Student: The target is ketopantoate reductase PanE/ApbA from Lactobacillales.

Target sequence: MRTLSYTVLGSGAMGLRFGLLLKEHLKAQVDFIDTWQEQVDTIQKQGDVYQSRDGKNRHLVPIDIYLPENYSGKPDVLIIFDK

Starting minibinder: MSEIEKKKELAKKYLKEVLKKAGRKNPKIKIKPIKDNIFRGSIDNKEIPVIFGDGDDEYFNYDALDELFKLVLEIRKELS

Co-folded model of the target and the binder:
């Protein structure tokens, strides 16, 4: 079975946390989309911190995040976080 | 209205906003429940599994993952 690709709509704390779990623990391909320009810019520059559930693995991970107008992916699964 | 129906409507609204910003002026969005927070979605007649996040760690549920894999396989079979 090939690796599934996911696109997460929303880059709030829970959206990032879930997407990073998919990316780092499950080694999935994950893209994020958000309409919030400042958030997108910040995350593009800084990434976010992944921490494993047991707390023993903690590191900075670059994040593939886009404004809608810059996104051209074709995901296998769409994940939507409301506010 | 039920919690799942509220989440469905908010997700459709957000998805429509995102697609319009991506250049799709009148996207056709259909969302049908399957189980729990897993839905069969359709964007301009192309089907895709959809999960509604609720911000809870319990959202990453192994049973929901099994249903998601089943749905992904079903949709890929229909598209091939």
């Amino acid at each position: 079975m090939r690796t599934l690709s996911y696109t997460v709509l929303g880059s709030g704390a829970m959206g990032l946390r879930f997407g990073l779990l998919l990316k780092e623990h499950l080694k999935a391909q994950v893209d994020f989309i958000d309409t919030w320009q400042e958030q997108v810019d910040t995350i593009q520059k800084q990434g976010d911190v992944y921490q494993s559930r047991d707390g023993k693995n903690r590191h900075l991970v670059p994040i593939d995040i886009y404004l809608p107008e810059n996104y051209s992916g074709k995901p296998d699964v769409l994940i939507i976080f409301d506010k | 209205m039920s919690e799942i129906e509220k989440k469905k409507e908010l997700a459709k609204k957000y998805l429509k906003e995102v697609l319009k910003k991506a250049g799709r002026k009148n996207p056709k969005i259909k969302i049908k429940p399957i189980k729990d927070n897993i839905f069969r979605g359709s964007i301009d007649n192309k089907e895709i599994p959809v999960i509604f996040g609720d911000g809870d760690d319990e959202y990453f549920n192994y049973d929901a993952l099994d249903e998601l894999f089943k749905l992904v396989l079903e949709i890929r079979k229909e598209l091939s």

Tutor: The structures and binding effects here, however plausible, are computed rather than measured.

Student: The first step is E17→M and N61→L, in the binder's first and second helices, where neither residue has a steady target contact. Do these mutations strengthen or weaken the complex?

Tutor: They are predicted to strengthen it, and both enter the running best. Binder M17 now rests against target T35, and binder L61 against target F18, while binder E58 gains a salt bridge to target R17. Nonpolar side chains probably bury more surface here, though neither mutation can be credited alone.

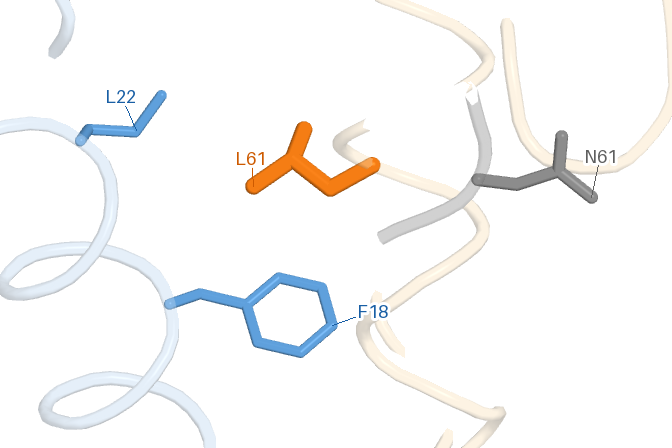
N61→L near target F18 and L22, with the old side chain gray, the new one orange and the target's residues blue. Throughout, dashed lines are the polar contacts of just the one model drawn; some don't hold up in repeat predictions, and the text doesn't count them.

Student: Next are E58→D, F69→Y and R76→E in the second helix. Binder E58 and R76 form salt bridges with target R17 and D76, and binder F69 touches target L4. How does this variant compare with the running best in affinity?

Tutor: It is predicted to fall short. Both bridges vanish, while binder Y69 meets target L26 and binder E76 meets target L4. Aspartate may be too short for one bridge, and reversing the charge rules out the other.

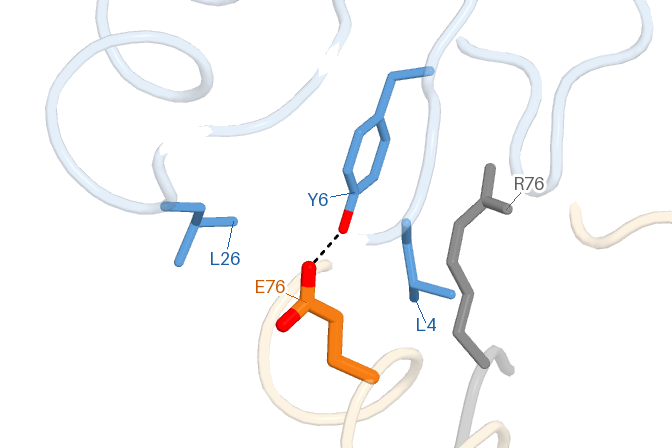
R76→E near target L4, Y6 and L26, with the old binder laid onto the new pose.

Student: Binder L15 touches target L78. In the binder's third strand, V50 touches target L78 and I80, and I51 forms backbone hydrogen bonds with both. In what direction would L15→M, V50→P and I51→L move binding?

Tutor: Sharply downward, in the prediction, with no reliable bound arrangement. Proline is a suspect because its ring restricts the backbone and can distort a pairing strand, but it isn't tested alone.

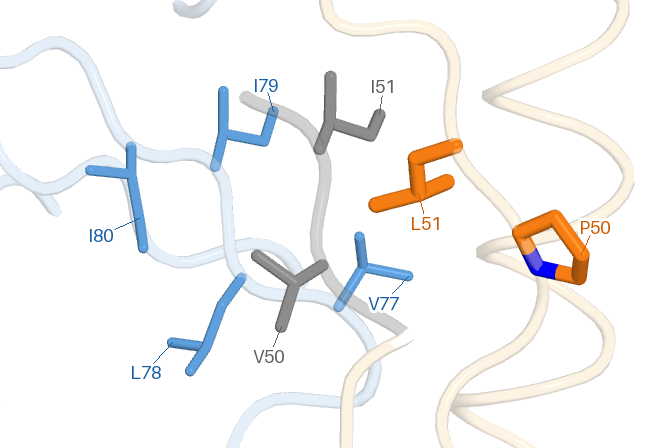
I51→L and V50→P laid onto the earlier design's pose, beside target V77, L78, I79 and I80.

Student: In the second helix, binder L61 lies against target F18, and binder L65 against target L26. Identify the impact of L61→I and L65→E on binding strength.

Tutor: Predicted strength decreases. The binder shifts, its I61 has no steady contact, and its E65 pairs with target R17 as its E58 lets go. It seems to sacrifice hydrophobic packing merely to swap salt bridges.

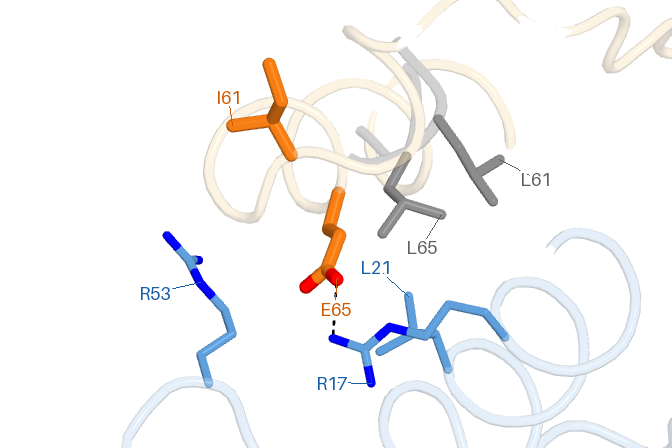
L65→E and L61→I near target R17, L21 and R53, with the old binder laid onto the new pose.

Student: Binder Y14 contacts target L9 and I80, and binder Y62 contacts target L21. Do Y14→L and Y62→D make the binder less effective?

Tutor: Yes, far less effective, as modelled. Binder L14 only grazes target I80 and D82, while binder D62 bridges to target R17. The new charge pair may not repay the packing lost with two aromatic rings, though either mutation could dominate.

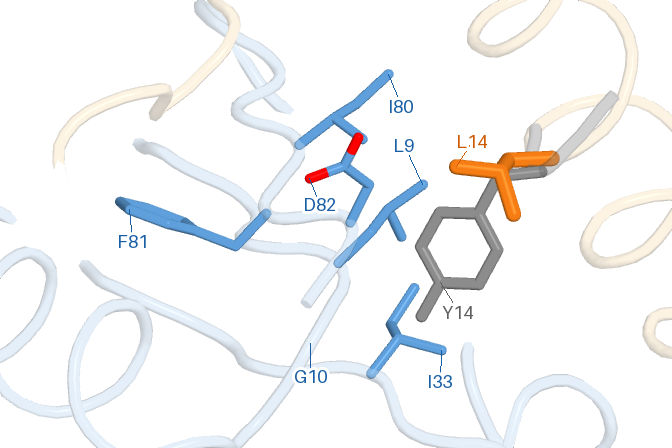
Y14→L near target L9, I80 and D82.

Student: What about L61→M and Y62→F, where the old residues touch target F18 and L21 respectively? Do they strengthen or weaken the complex?

Tutor: Neither, by the prediction, so the running best stays. Binder M61 adds target F81, and binder F62 adds target H25 and R53. These conservative swaps seem tolerated, but their extra contacts bring no evident gain.

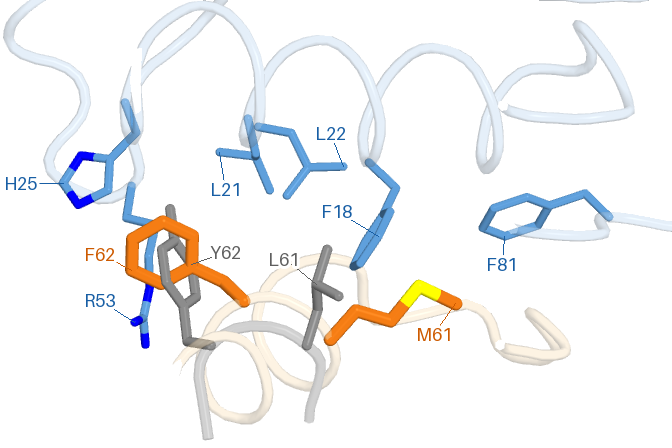
Y62→F and L61→M near target F18, L21, H25, R53 and F81.

Student: Binder A11 just brushes target I80, and binder V72 touches target L4. How does a variant with A11→M and V72→L compare with the running best?

Tutor: Its computed affinity falls short. Binder M11 settles against target I80 and binder L72 adds target Y6 and V77, but binder R76 loses its bridge to target D76. The larger side chains may push neighbouring contacts apart.

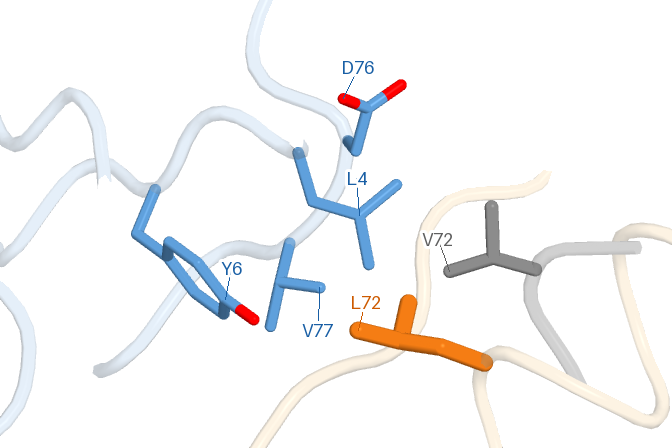
V72→L near target L4, Y6, D76 and V77.

Student: Binder K21 lies against target T35 and P68, and the side chain of binder I51 against target I79. Which way, if any, would K21→Y and I51→M move binding?

Tutor: Downward, as computed. Binder M51 keeps the backbone bonds and reaches target F18, but binder Y21 finds no steady partner, and binder V18 and A22 leave target P68. A poorer fit of the first helix may be responsible.

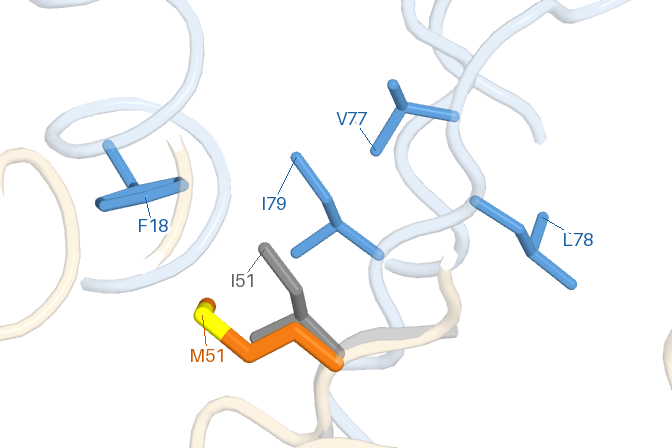
I51→M near target F18, V77, L78 and I79.

Student: Binder P49 and I51 both bond to the backbone of target L78, and binder Y62 touches target L21. Identify the impact of P49→N, I51→L and Y62→H.

Tutor: Predicted binding strength decreases greatly, leaving no dependable structure to inspect. Leucine lacks isoleucine's strand-favoring branch near the backbone, which might contribute.

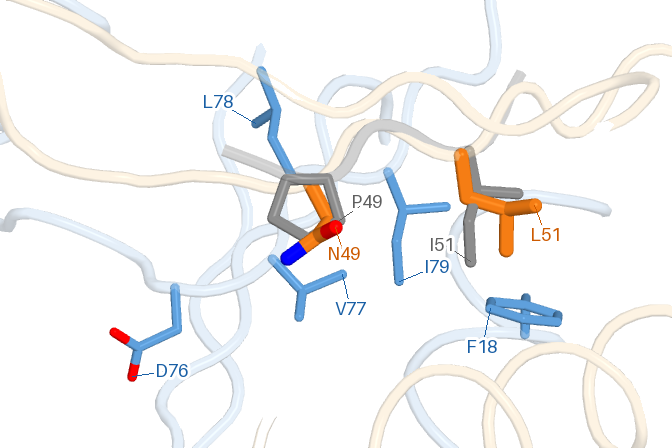
I51→L and P49→N near target F18, V77, L78 and I79.

Student: Binder V50 sits against target L78 and I80, while binder L73 and S80 have no steady target partners. Do V50→P, L73→Q and S80→T make binding less effective?

Tutor: Yes, far less, in the prediction, and the binder cannot be placed reliably. Both variants with V50→P fare this way, suggesting strand disruption, although losing binder L73 could also loosen the fold.

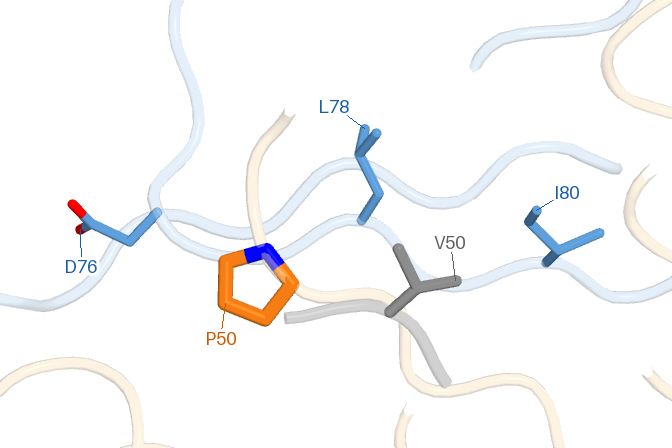
V50→P near target D76, L78 and I80.

Student: Binder A11 grazes target I80, binder V18 touches target P68, and binder L65 touches target L26. Do A11→S, V18→Y and L65→W strengthen or weaken the complex?

Tutor: They are expected to weaken it. Binder Y18 spreads onto target L9 and I33 through T35, and binder W65 covers target F18, L21, L22 and L26. Yet the binder shifts and sheds contacts elsewhere, so the rings may be too bulky.

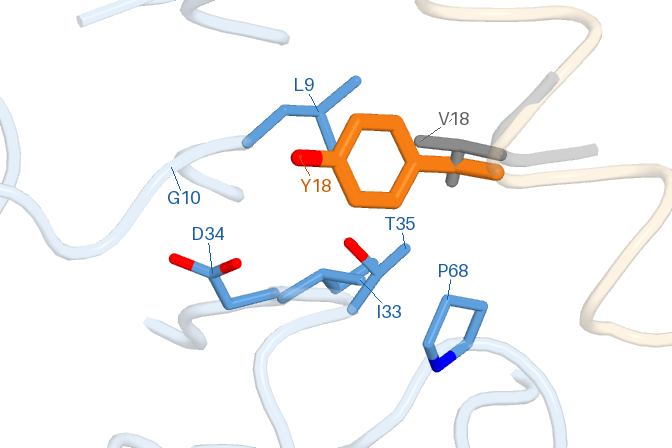
V18→Y near target L9, I33, D34, T35 and P68.

Student: The side chains of binder L15, I51 and F69 touch target L78, I79 and L4 respectively. How does affinity compare with the running best after L15→S, I51→V and F69→Y?

Tutor: It is predicted to fall far short, with no trustworthy placement. Shrinking two hydrophobic side chains beside the target's strand could leave a cavity, but there are no contacts to confirm that.

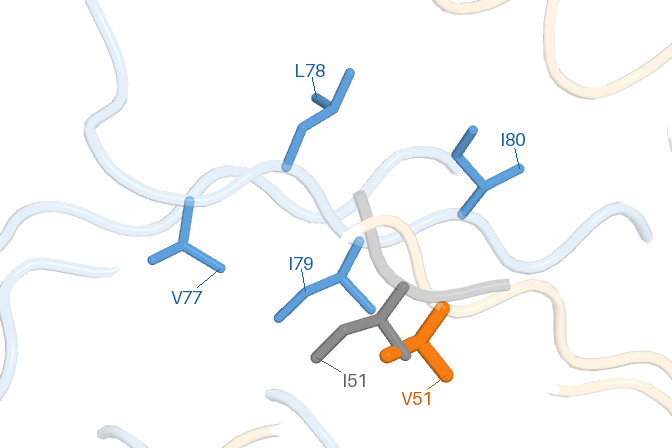
I51→V near target V77, L78, I79 and I80.

Student: Suppose P49→N and I51→L, at the positions bonded to target L78, come without Y62→H. In what direction does binding move?

Tutor: Steeply downward again, as modelled, with no clear bound structure. The strand pair is therefore damaging enough without the histidine, perhaps by disturbing backbone pairing, though its two mutations remain unseparated.

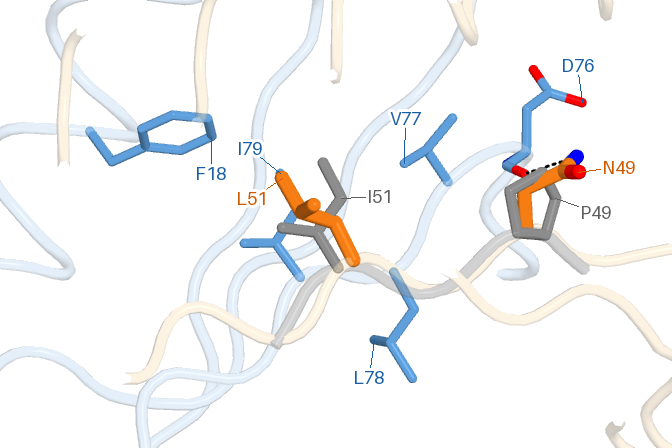
I51→L and P49→N beside target F18 and D76 through I79.

Student: Binder Y14 rests on target L9 and I80, and binder R76 pairs with target D76. Identify the impact of Y14→F and R76→G.

Tutor: Computed binding strength drops greatly, and the binder's position becomes uncertain. Glycine cannot make the salt bridge and tends to destabilize helices, a plausible cause, but the missing tyrosine hydroxyl may matter too.

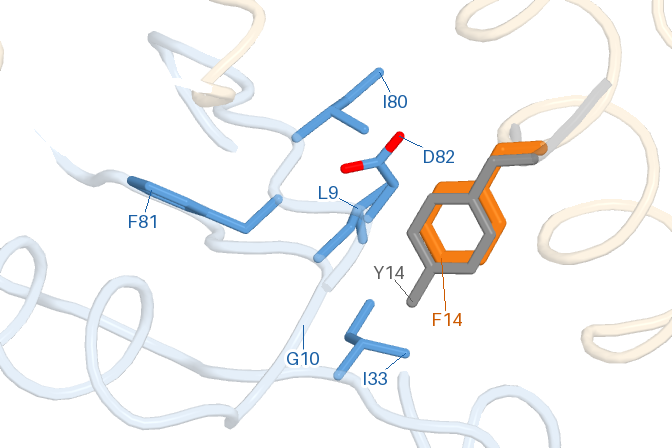
Y14→F near target L9, I80 and D82.

Student: In the third strand, binder K46 has no steady target contact, while binder I48 lies along target P75 through L78. Do K46→R and I48→F make the binder less effective?

Tutor: No, it is predicted to be more effective, and both join the running best. Binder R46 touches target K74, hydrogen-bonds to the backbone of target P75 and bridges to target D76. Binder F48 covers target P75 and L78. Arginine's broad charged head probably suits this loop's carboxylate and backbone oxygens, though the ring may also help.

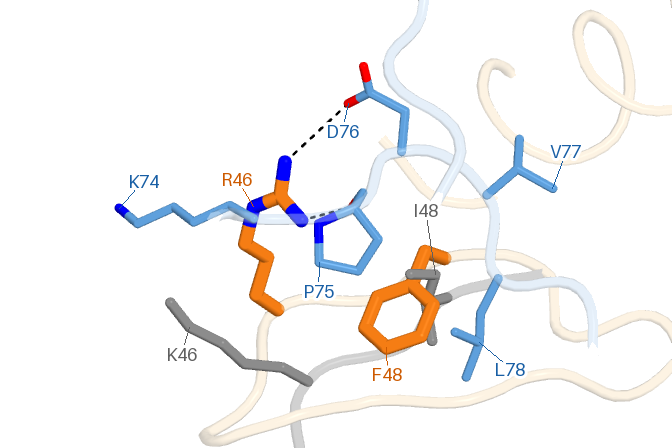
I48→F and K46→R near target K74, P75, D76 and L78.

Student: Now binder Y14 touches target I80 and D82, binder G53 bonds to the backbone of target I80, and binder L65 meets target L21, H25 and L26. Do Y14→L, G53→A and L65→V strengthen or weaken the complex?

Tutor: They strengthen it in the prediction, and all are kept. Binder L14 contacts target L9 and I80, binder A53 keeps its bond and adds target F81, and binder V65 nestles among target F18, L21, L22 and L26. Compact nonpolar groups appear to fit well. Y14→L also occurs in step five, so that loss may reflect Y62→D or the different surroundings.

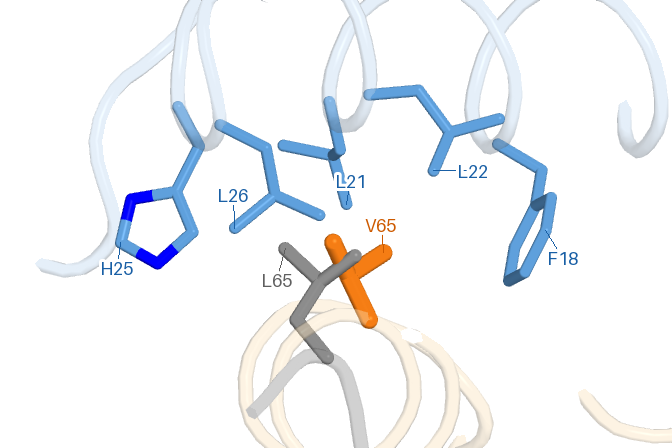
L65→V near target F18, L21, L22, H25 and L26.

Student: Binder F60 has no steady target partner, binder V65 occupies that hydrophobic patch, and binder F69 touches target L26. How do F60→P, V65→M and F69→Y compare with the running best?

Tutor: Predicted affinity matches it closely, so they aren't adopted. All three positions keep their contact patterns. Flexible methionine apparently adapts to the patch that valine fills.

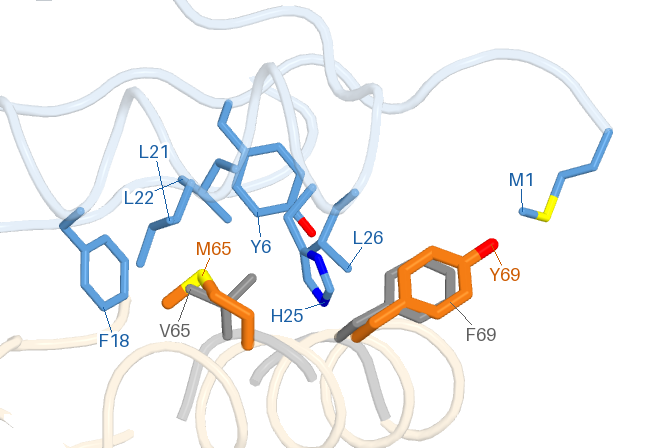
V65→M and F69→Y near target F18, L21, L22 and L26.

Student: Binder D54, in a loop, brushes target F81, and binder F69 still rests on target L26. Which way would D54→Y and F69→M move binding?

Tutor: Far downward, by the prediction. Binder Y54 has no steady contact, binder M69 keeps target L26, and the first helix loses contacts with target L9, T35 and E69. Those changes don't readily explain so large a drop.

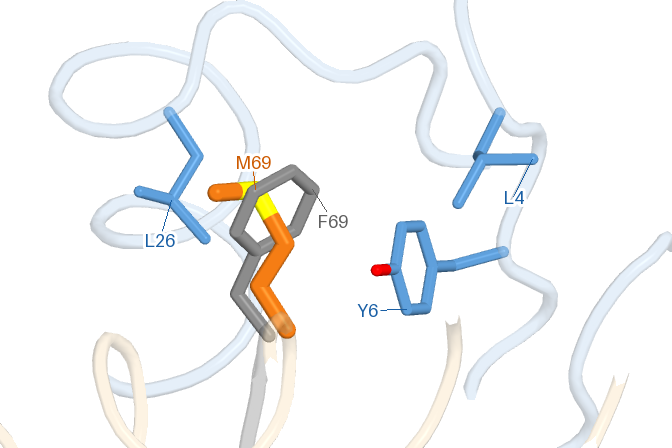
F69→M near target L4, Y6 and L26.

Student: Binder P49 touches target V77 and bonds to the backbone of target L78. Binder D54 and G55 skim target F81, the glycine also brushing target M14. Identify the impact of P49→M, D54→S and G55→S.

Tutor: Predicted binding strength increases, and all three are kept. Binder M49 adds a backbone hydrogen bond to target D76, while the serines make only light contact. Methionine has the backbone NH that proline lacks, which probably extends the strand pairing. Asparagine has one too, so the earlier P49→N losses may stem from I51→L or asparagine's weaker strand preference.

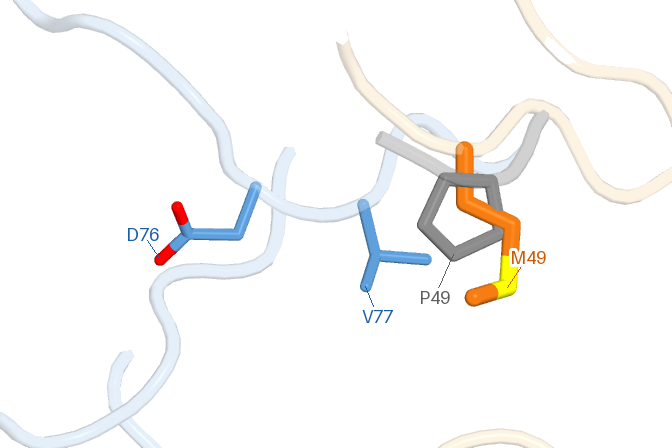
P49→M near target D76 and V77.

Student: Which design is best overall?

Tutor: The one carrying Y14→L, E17→M, K46→R, I48→F, P49→M, G53→A, D54→S, G55→S, N61→L and L65→V. It is predicted to bind far better than the start, with a confidently modelled interface.

Final sequence: MSEIEKKKELAKKLLKMVLKKAGRKNPKIKIKPIKDNIFRGSIDNREFMVIFASSDDEYFLYDAVDELFKLVLEIRKELS

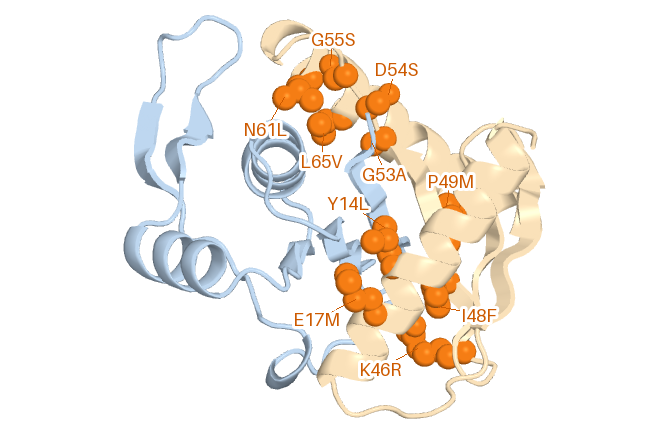
The whole final complex, with the target pale blue, the binder pale orange and side chains that differ from the start as orange spheres.

Student: What does this target want from a binder?

Tutor: The predictions favor a strand paired with the target's own, with binder positions 49, 51 and 53 bonding to the backbone of target D76, L78, I80 and D82. They favor methionine at 49, valine and isoleucine at 50 and 51, and alanine at 53, with binder R46 and F48 engaging the loop from target K74 to D76.

Hydrophobic helix faces flank that strand. Binder L14, L15 and V18 cover target I80, L78 and P68. Binder L61, an aromatic at 62, and valine or methionine at 65 suit the patch around target F18 and L21, while binder F69 and V72 meet target Y6. Binder E58 and D63 supply negative charges for target R17 and R53.

The predictions argue against proline at binder position 50, replacing I51, shortening E58, acids at 62 or 65, glutamate or glycine at 76, and large rings at 18, 21 or 65. Because the mutations come in groups, each warning is an inference. Overall, they favor side chains that fit while preserving the strand pairing over those that simply touch more of the target.